# Side-chain changes in a nanobody against a phage tail protein

The target was a phage tail protein, or possibly one domain of it.

Target sequence: MMIAFYDNQPAKLEAVGNGSYVYRFNIQKVEKPATVEPSELASDDEAPVQEQWKCEEATVWAPLSSNKITETVITEKWDNNREQKLVNEFNAANLGMIGGAKSSEEAKAKIEAYKAYLSERATLKAQVDADCLEYGIL

Starting nanobody: DVQLVESGGGVVQPGGSLRLSCVASGYPFSDLLLGWYRQAPGKEREKVAHINSESTTDYADSAKGRFTISRDESKNTVYLQMNSLRPEDTAAYYCRAFHVPTVKIYWGQGTLVTVSS

Structure prediction before any mutation:
Amino acid sequence: MMIAFYDNQPAKLEAVGNGSYVYRFNIQKVEKPATVEPSELASDDEAPVQEQWKCEEATVWAPLSSNKITETVITEKWDNNREQKLVNEFNAANLGMIGGAKSSEEAKAKIEAYKAYLSERATLKAQVDADCLEYGIL
Amino acid sequence: DVQLVESGGGVVQPGGSLRLSCVASGYPFSDLLLGWYRQAPGKEREKVAHINSESTTDYADSAKGRFTISRDESKNTVYLQMNSLRPEDTAAYYCRAFHVPTVKIYWGQGTLVTVSS
């Protein structure tokens, strides 16, 4: 998963020309301090800012489908080791193996972390599905 | 480039039916994701239906149960069968092609559908 910055609003989907595509999401306008010499600023002045567009990117190989884009984005955001840790800690918490009891604050935190992961994953899938529908990618 | 030519629009009474056609040329038809959009006067253009190269479909809520999108590979044509037409279906209907290899969208010139009470 790569975070990228652009001077102009980038497209959600772009063909690379080699049989791959770039899918971009969480596209948002951001402000970045302009590069100026410190001596060029009066002490009272705000530093100038430059507007840019920040996004996350994933490379998806043909053929395009909503499922293939979703799979690529999800596996790049949560690799197997990170997902396995979330699942293992969730299971250990439910078995009372964390914090001495499953009602402990430590166990509850692990359960909530897994729920948050599931929620974030579902939100990302919904975003990919909506973007794909805009293009007619099914 | 893709060229899209719509036909089949006209004036019908409420409850009537129309079949719109759109012939695509310029790119292989199998590279195109096709759809129908419509725009009533003073409103934004809105999706009616999409169909991909495997004939999987997606419909706007306003079209479900009344409209059917289909494609004919031998004629390079996408169709919109509109049944149970209502006055609120009155709009210019546009064929849209999404060319997957280049990620480019192309529009037809539109065909007018009028449903008069």
């Amino acid at each position: 998963m790569m975070i990228a910055f652009y001077d102009n609003q980038p497209a959600k989907l772009e063909a690379v020309g080699n049989g791959s595509y770039v899918y971009r999401f969480n596209i948002q306008k951001v402000e970045k301090p302009a590069t100026v010499e410190p001596s060029e600023l009066a002490s009272d002045d705000e530093a100038p800012v430059q507007e840019q567009w920040k996004c996350e990117e994933a490379t998806v190989w043909a053929p395009l489908s909503s499922n293939k884009i979703t799979e690529t984005v999800i596996t790049e955001k949560w690799d197997n080791n990170r997902e396995q840790k979330l699942v293992n800690e969730f299971n250990a918490a439910n078995l009372g193996m964390i914090g001495g009891a499953k009602s402990s604050e430590e166990a509850k935190a692990k359960i909530e972390a897994y729920k948050a992961y599931l929620s974030e994953r579902a939100t990302l899938k919904a975003q990919v599905d909506a973007d794909c529908l805009e293009y007619g990618i099914l | 480039d893709v060229q899209l030519v719509e036909s089949g629009g006209g004036v019908v009474q409420p409850g009537g039916s129309l079949r719109l056609s759109c012939v695509a040329s310029g790119y292989p038809f199998s590279d195109l994701l096709l759809g129908w959009y419509r725009q009533a006067p003073g409103k934004e253009r809105e999706k009616v239906a999409h169909i991909n190269s495997e004939s999987t479909t997606d419909y706007a809520d306003s079209a479900k149960g009344r409209f059917t999108i289909s494609r004919d590979e031998s004629k390079n044509t996408v169709y919109l069968q509109m049944n149970s037409l209502r006055p609120e279906d009155t709009a210019a209907y546009y064929c849209r092609a999404f060319h997957v290899p280049t990620v480019k969208i192309y529009w037809g010139q539109g065909t007018l559908v009028t449903v008069s009470s």

The site combined the end of the target chain, where a helix (Leu133 to Tyr135) ran into a short tail (Gly136 to Leu138), with strands bearing Leu13, Ala15 and Tyr21. The nanobody's CDR1 and CDR2 lay against the tail, while CDR3 reached across the helix end to the strands. Numbering is sequential along each chain and follows no antibody scheme. All structures and binding effects described here were computed, not measured.

Variant 1. Thr56Glu in CDR2 was predicted to boost affinity, and this variant became the running best. The threonine had rested against target Leu138, whereas the glutamate only grazed it, and binder Asp58 lost its contact with the same leucine. These thinner contacts did not explain the gain.

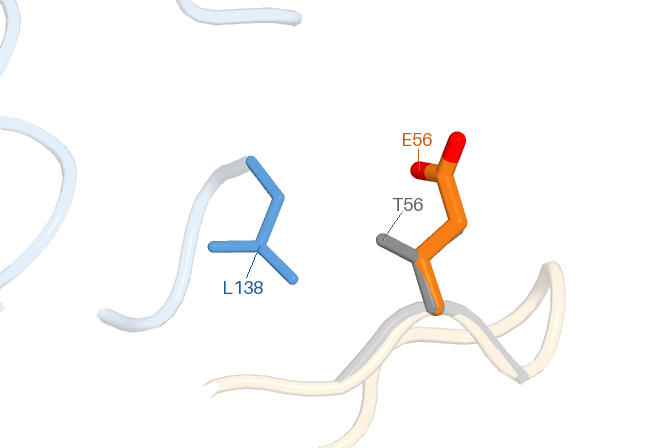
Thr56Glu beside target Leu138, with the old side chain in gray, the new one in orange and the target in blue. These views use one predicted model apiece and draw its polar contacts as dashes; the text follows the consensus of the predictions, so the two can differ.

Variant 2. Leu33Phe in CDR1 gave what was probably a better binder in the model, and it was carried forward. The leucine had touched target Gly136 and Ile137, while the phenylalanine lay against Ile137 alone. Binder Asp58 also traded target Leu133 for Leu138. A broad ring may have covered the nonpolar isoleucine better.

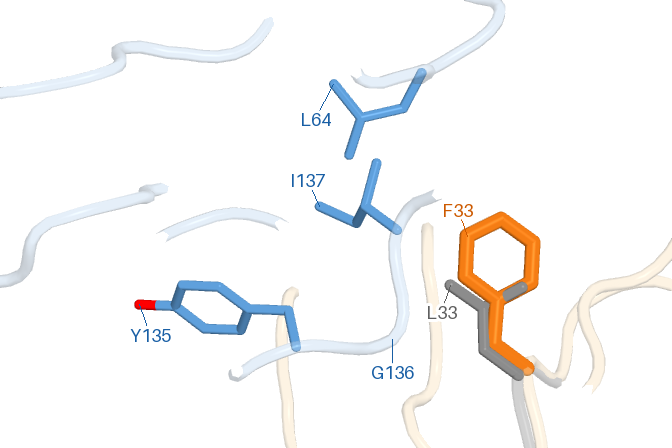
Leu33Phe with target Leu64, Tyr135, Gly136 and Ile137.

Variant 3. Arg96Asp in CDR3 was expected to weaken binding severely and was dropped. The arginine had hydrogen-bonded to the backbone of target Glu134 and Tyr135 and leaned on the tyrosine. With aspartate, the binder could not be placed reliably. The C-terminal end of a helix exposes carbonyl oxygens, which would plausibly welcome a long, positive hydrogen-bond donor and repel a short acid.

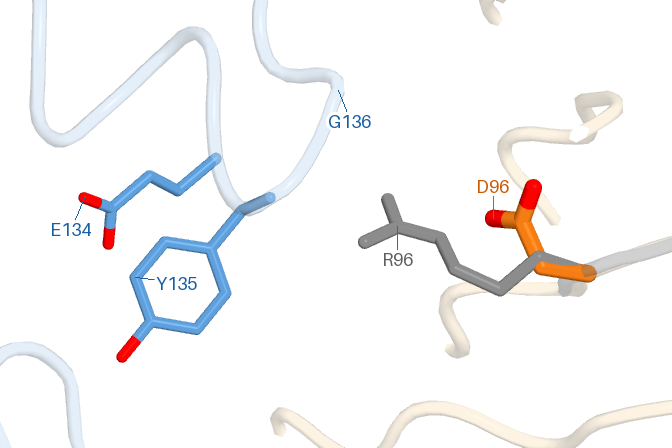
Arg96Asp, laid onto the earlier design's pose, with target Glu134, Tyr135 and Gly136.

Variant 4. With Phe33Gln in place, the binder was predicted to fall far short of the running best. The ring's packing against target Ile137 gave way to a hydrogen bond with that residue's backbone, and binder Ile105 picked up target Tyr135. The new bond apparently did not repay the lost nonpolar contact, perhaps because an amide must shed water to make it.

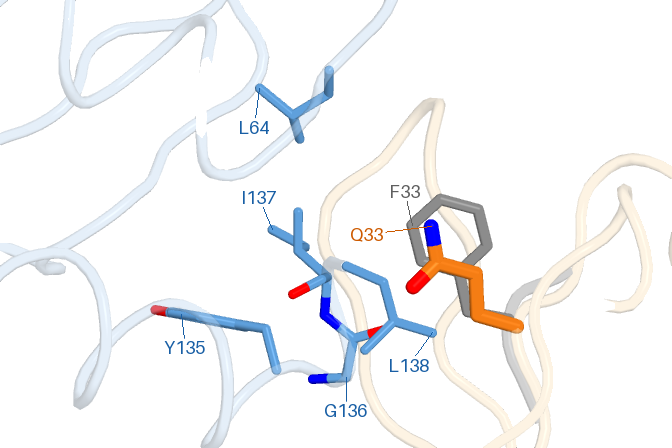
Phe33Gln with target Leu64 and Tyr135 through Leu138.

Variant 5. Phe33Ser and Asp58Ala together rendered the modelled binder much less potent at binding than the running best. The original side chains had met target Ile137 and Leu138, respectively, and the variant had no dependable placement. Losing the ring was a plausible cause, given variant 4, but the two changes could not be separated.

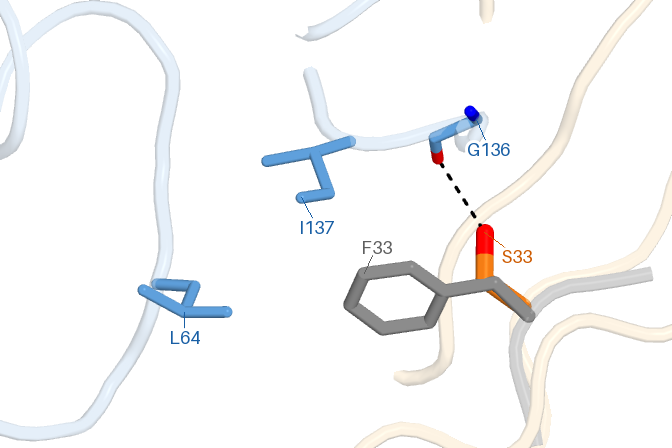
Phe33Ser with target Leu64, Gly136 and Ile137.

Variant 6. Taken alone, Phe98Trp in CDR3 gave far looser predicted binding than the running best. Tryptophan retained the contacts with target Tyr135 and Ile137 and added Leu13, while binder Phe33 gained target Gly136. However, binder Arg96 no longer packed against target Tyr135, and binder Asp58 lost target Leu138. The larger ring may have crowded its neighbours out of position.

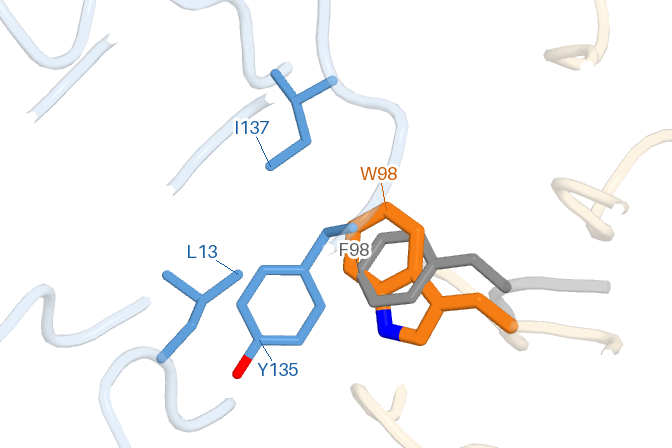
Phe98Trp among target Leu13, Tyr135 and Ile137.

Variant 7. Per the model, Val103Tyr in CDR3 probably lowered affinity sharply. The valine had nestled among target Leu13, Ala15, Tyr21 and Tyr135, and with tyrosine no convincing complex emerged. A hollow that fitted valine likely had no room for a phenol ring.

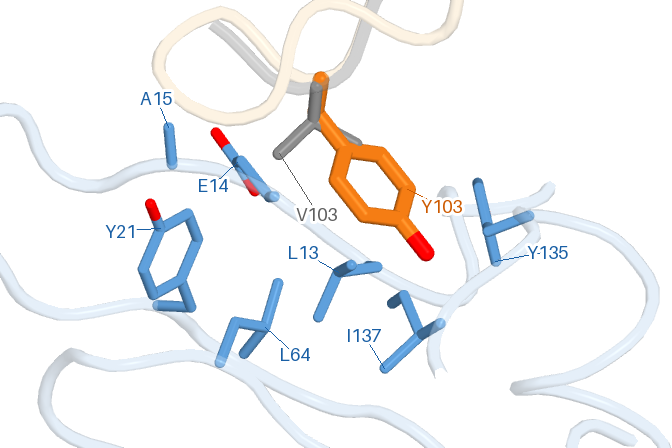
Val103Tyr, laid onto the earlier design's pose, with target residues including Leu13, Ala15, Tyr21 and Tyr135.

Variant 8. Asp58His with Phe98Leu yielded a better predicted binder, which became the running best. Aspartate had touched target Leu138, and histidine reached Leu133 as well. Leucine at 98 preserved the ring's contacts with target Tyr135 and Ile137. Removing a charge beside two leucines could have helped, as could trimming bulk at 98, but neither change could claim the gain alone.

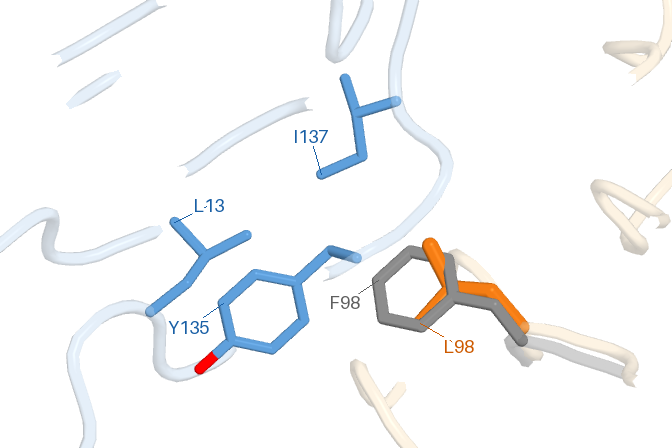
Phe98Leu among target Leu13, Tyr135 and Ile137.

Variant 9. Ser55Gly and Glu56Leu in CDR2 were expected to leave binding about as it was, and they were not kept. Neither residue at 55 engaged the target consistently. Leucine at 56 settled against target Leu138, which the glutamate had only brushed, but binder Asn52 lost its contact there. One contact may simply have replaced another.

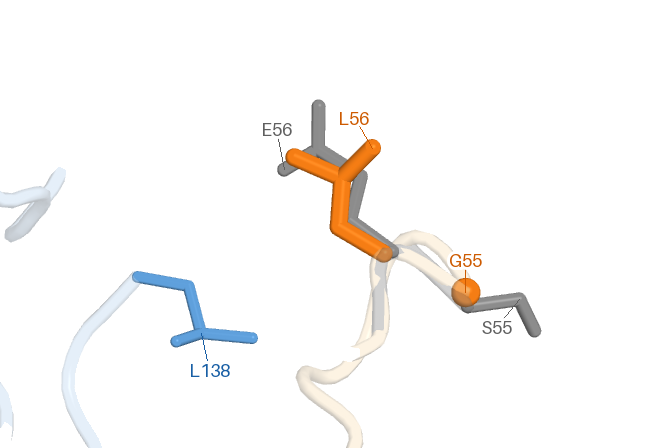
Ser55Gly and Glu56Leu with target Leu138.

Variant 10. With His58Ala in place, the binder roughly matched the running best in predicted affinity, so histidine stayed. Alanine gave up target Leu133 and scarcely reached Leu138. The histidine's packing therefore seemed dispensable, suggesting that variant 8 owed more to losing the aspartate, to gaining Leu98, or to both.

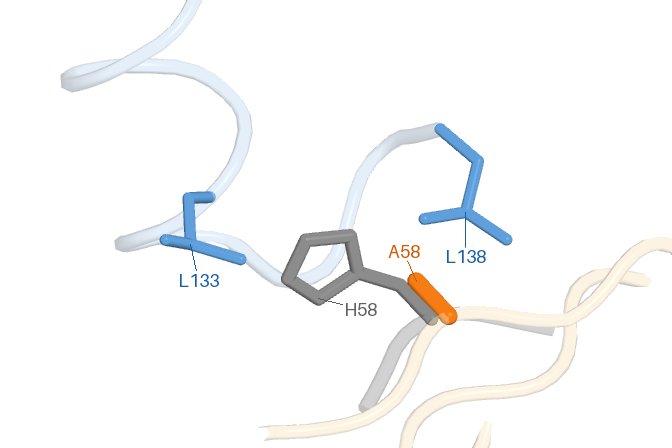
His58Ala beside target Leu133 and Leu138.

Variant 11. His58Phe left the binder far less potent at binding than the running best, according to the model. The nanobody adopted a different pose, with residue 58 against target Glu106 instead of Leu133 and Leu138. Since alanine was tolerated, the larger, more hydrophobic ring may have been hard to accommodate in the original arrangement.

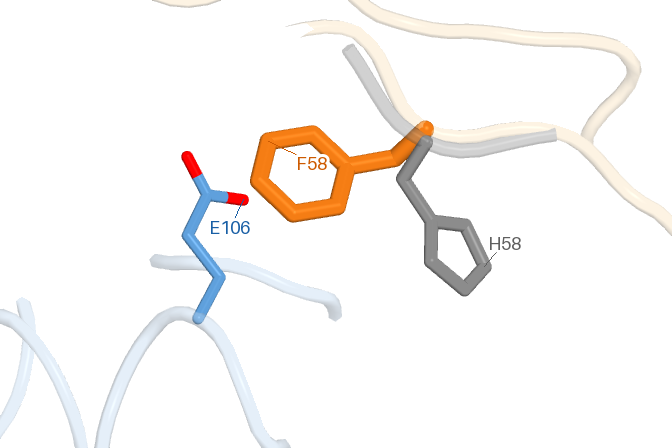
His58Phe near target Glu106, with the old binder laid onto the new pose.

Variant 12. Taken together, Phe33Gly and Leu98Phe were predicted to loosen binding greatly. Glycine made no lasting contact where the ring had covered target Ile137, while residue 98 still met Tyr135 and Ile137. Binder His58 lost target Leu138 and binder Val100 lost Leu64 in a target loop, although binder Lys47 gained a hydrogen bond to the target's Leu133 backbone. Emptying position 33 probably hurt, but the reversion at 98 may have contributed.

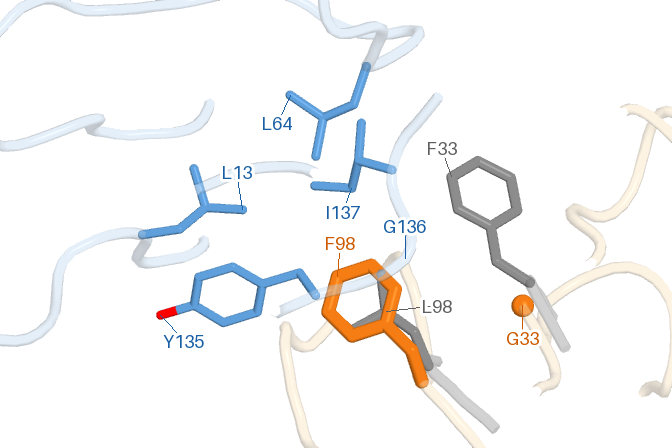
Phe33Gly and Leu98Phe with target Leu13, Leu64 and Tyr135 through Ile137.

Variant 13. In the model, Asn52Ser with Arg96Gln probably cut affinity steeply. The asparagine had touched target Leu138, and the arginine had held the backbone of Glu134 and Tyr135. The variant found no trustworthy pose. Glutamine can donate hydrogen bonds but lacks arginine's reach and charge, which could account for the loss, though the change at 52 was never tested alone.

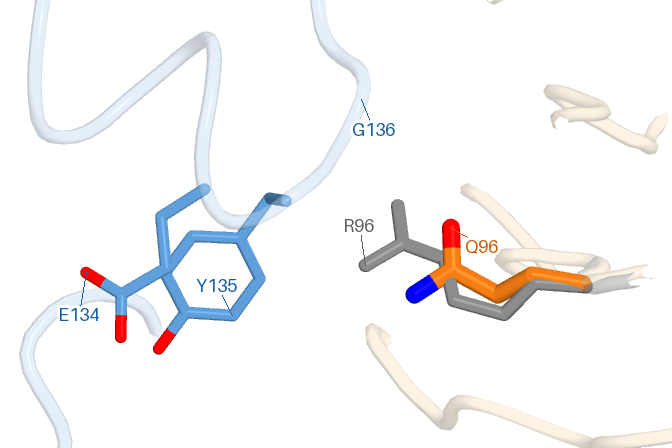
Arg96Gln, laid onto the earlier design's pose, with target Glu134, Tyr135 and Gly136.

Variant 14. Val100Leu in CDR3 came out as a much worse predicted binder. Its backbone hydrogen bond to target Tyr21 survived, but the packing against target Leu64 disappeared. Both side chains are nonpolar, so shape was the likely issue: valine branches close to the backbone, whereas leucine carries its bulk farther out.

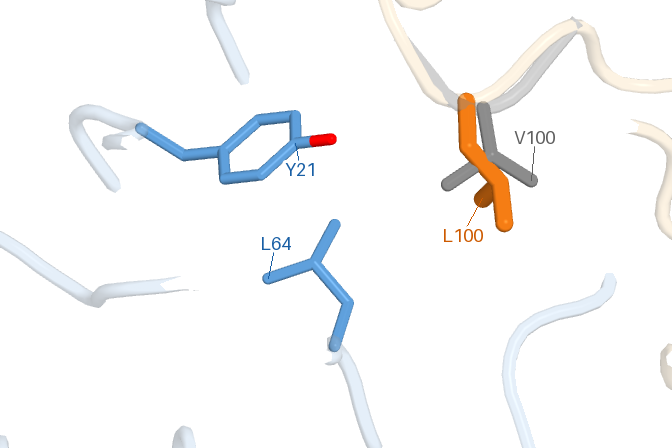
Val100Leu with target Tyr21 and Leu64.

Variant 15. Arg96Leu and Leu98Phe were expected to weaken binding drastically and were not kept. The arginine had bonded to the target's helix end, with Leu98 against target Tyr135 and Ile137, but the variant could not be positioned with confidence. A leucine side chain cannot supply those hydrogen bonds, a likely cause in light of variant 3, although the accompanying change prevented a clean assignment.

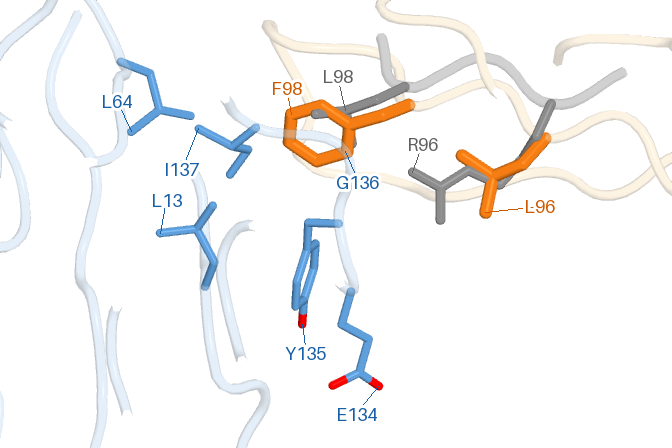
Arg96Leu and Leu98Phe, laid onto the earlier design's pose, with target Leu13, Leu64 and Glu134 through Ile137.

The best design overall was variant 8, carrying Leu33Phe, Thr56Glu, Asp58His and Phe98Leu. It was predicted to bind far better than the starting nanobody, and its interface was modelled with moderate confidence.

Final nanobody: DVQLVESGGGVVQPGGSLRLSCVASGYPFSDLFLGWYRQAPGKEREKVAHINSESETHYADSAKGRFTISRDESKNTVYLQMNSLRPEDTAAYYCRALHVPTVKIYWGQGTLVTVSS

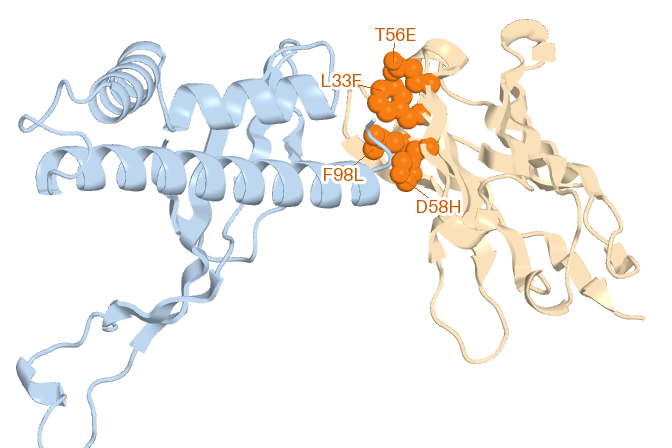
The final complex, with the target in pale blue, the binder in pale orange and side chains that differ from the start as orange spheres.

Against this target, the predictions favored a polar anchor surrounded by closely fitted nonpolar side chains. The anchor was binder Arg96, bonded to the backbone at the target's helix end, and every variant lacking it fared much worse. Binder position 33 did best with phenylalanine over target Ile137. CDR3 suited compact aliphatic residues: Leu98 against target Tyr135 and Ile137, Val100 against Leu64 with its backbone bonded to Tyr21, and Val103 between the strands and Tyr135.

CDR2 was more forgiving near target Leu138, accepting histidine or alanine at 58 and either glutamate or, alongside Gly55, leucine at 56. The predictions argued against polar or tiny residues at 33, phenylalanine at 58, and extra bulk at 98, 100 or 103, even where a larger side chain reached more of the target.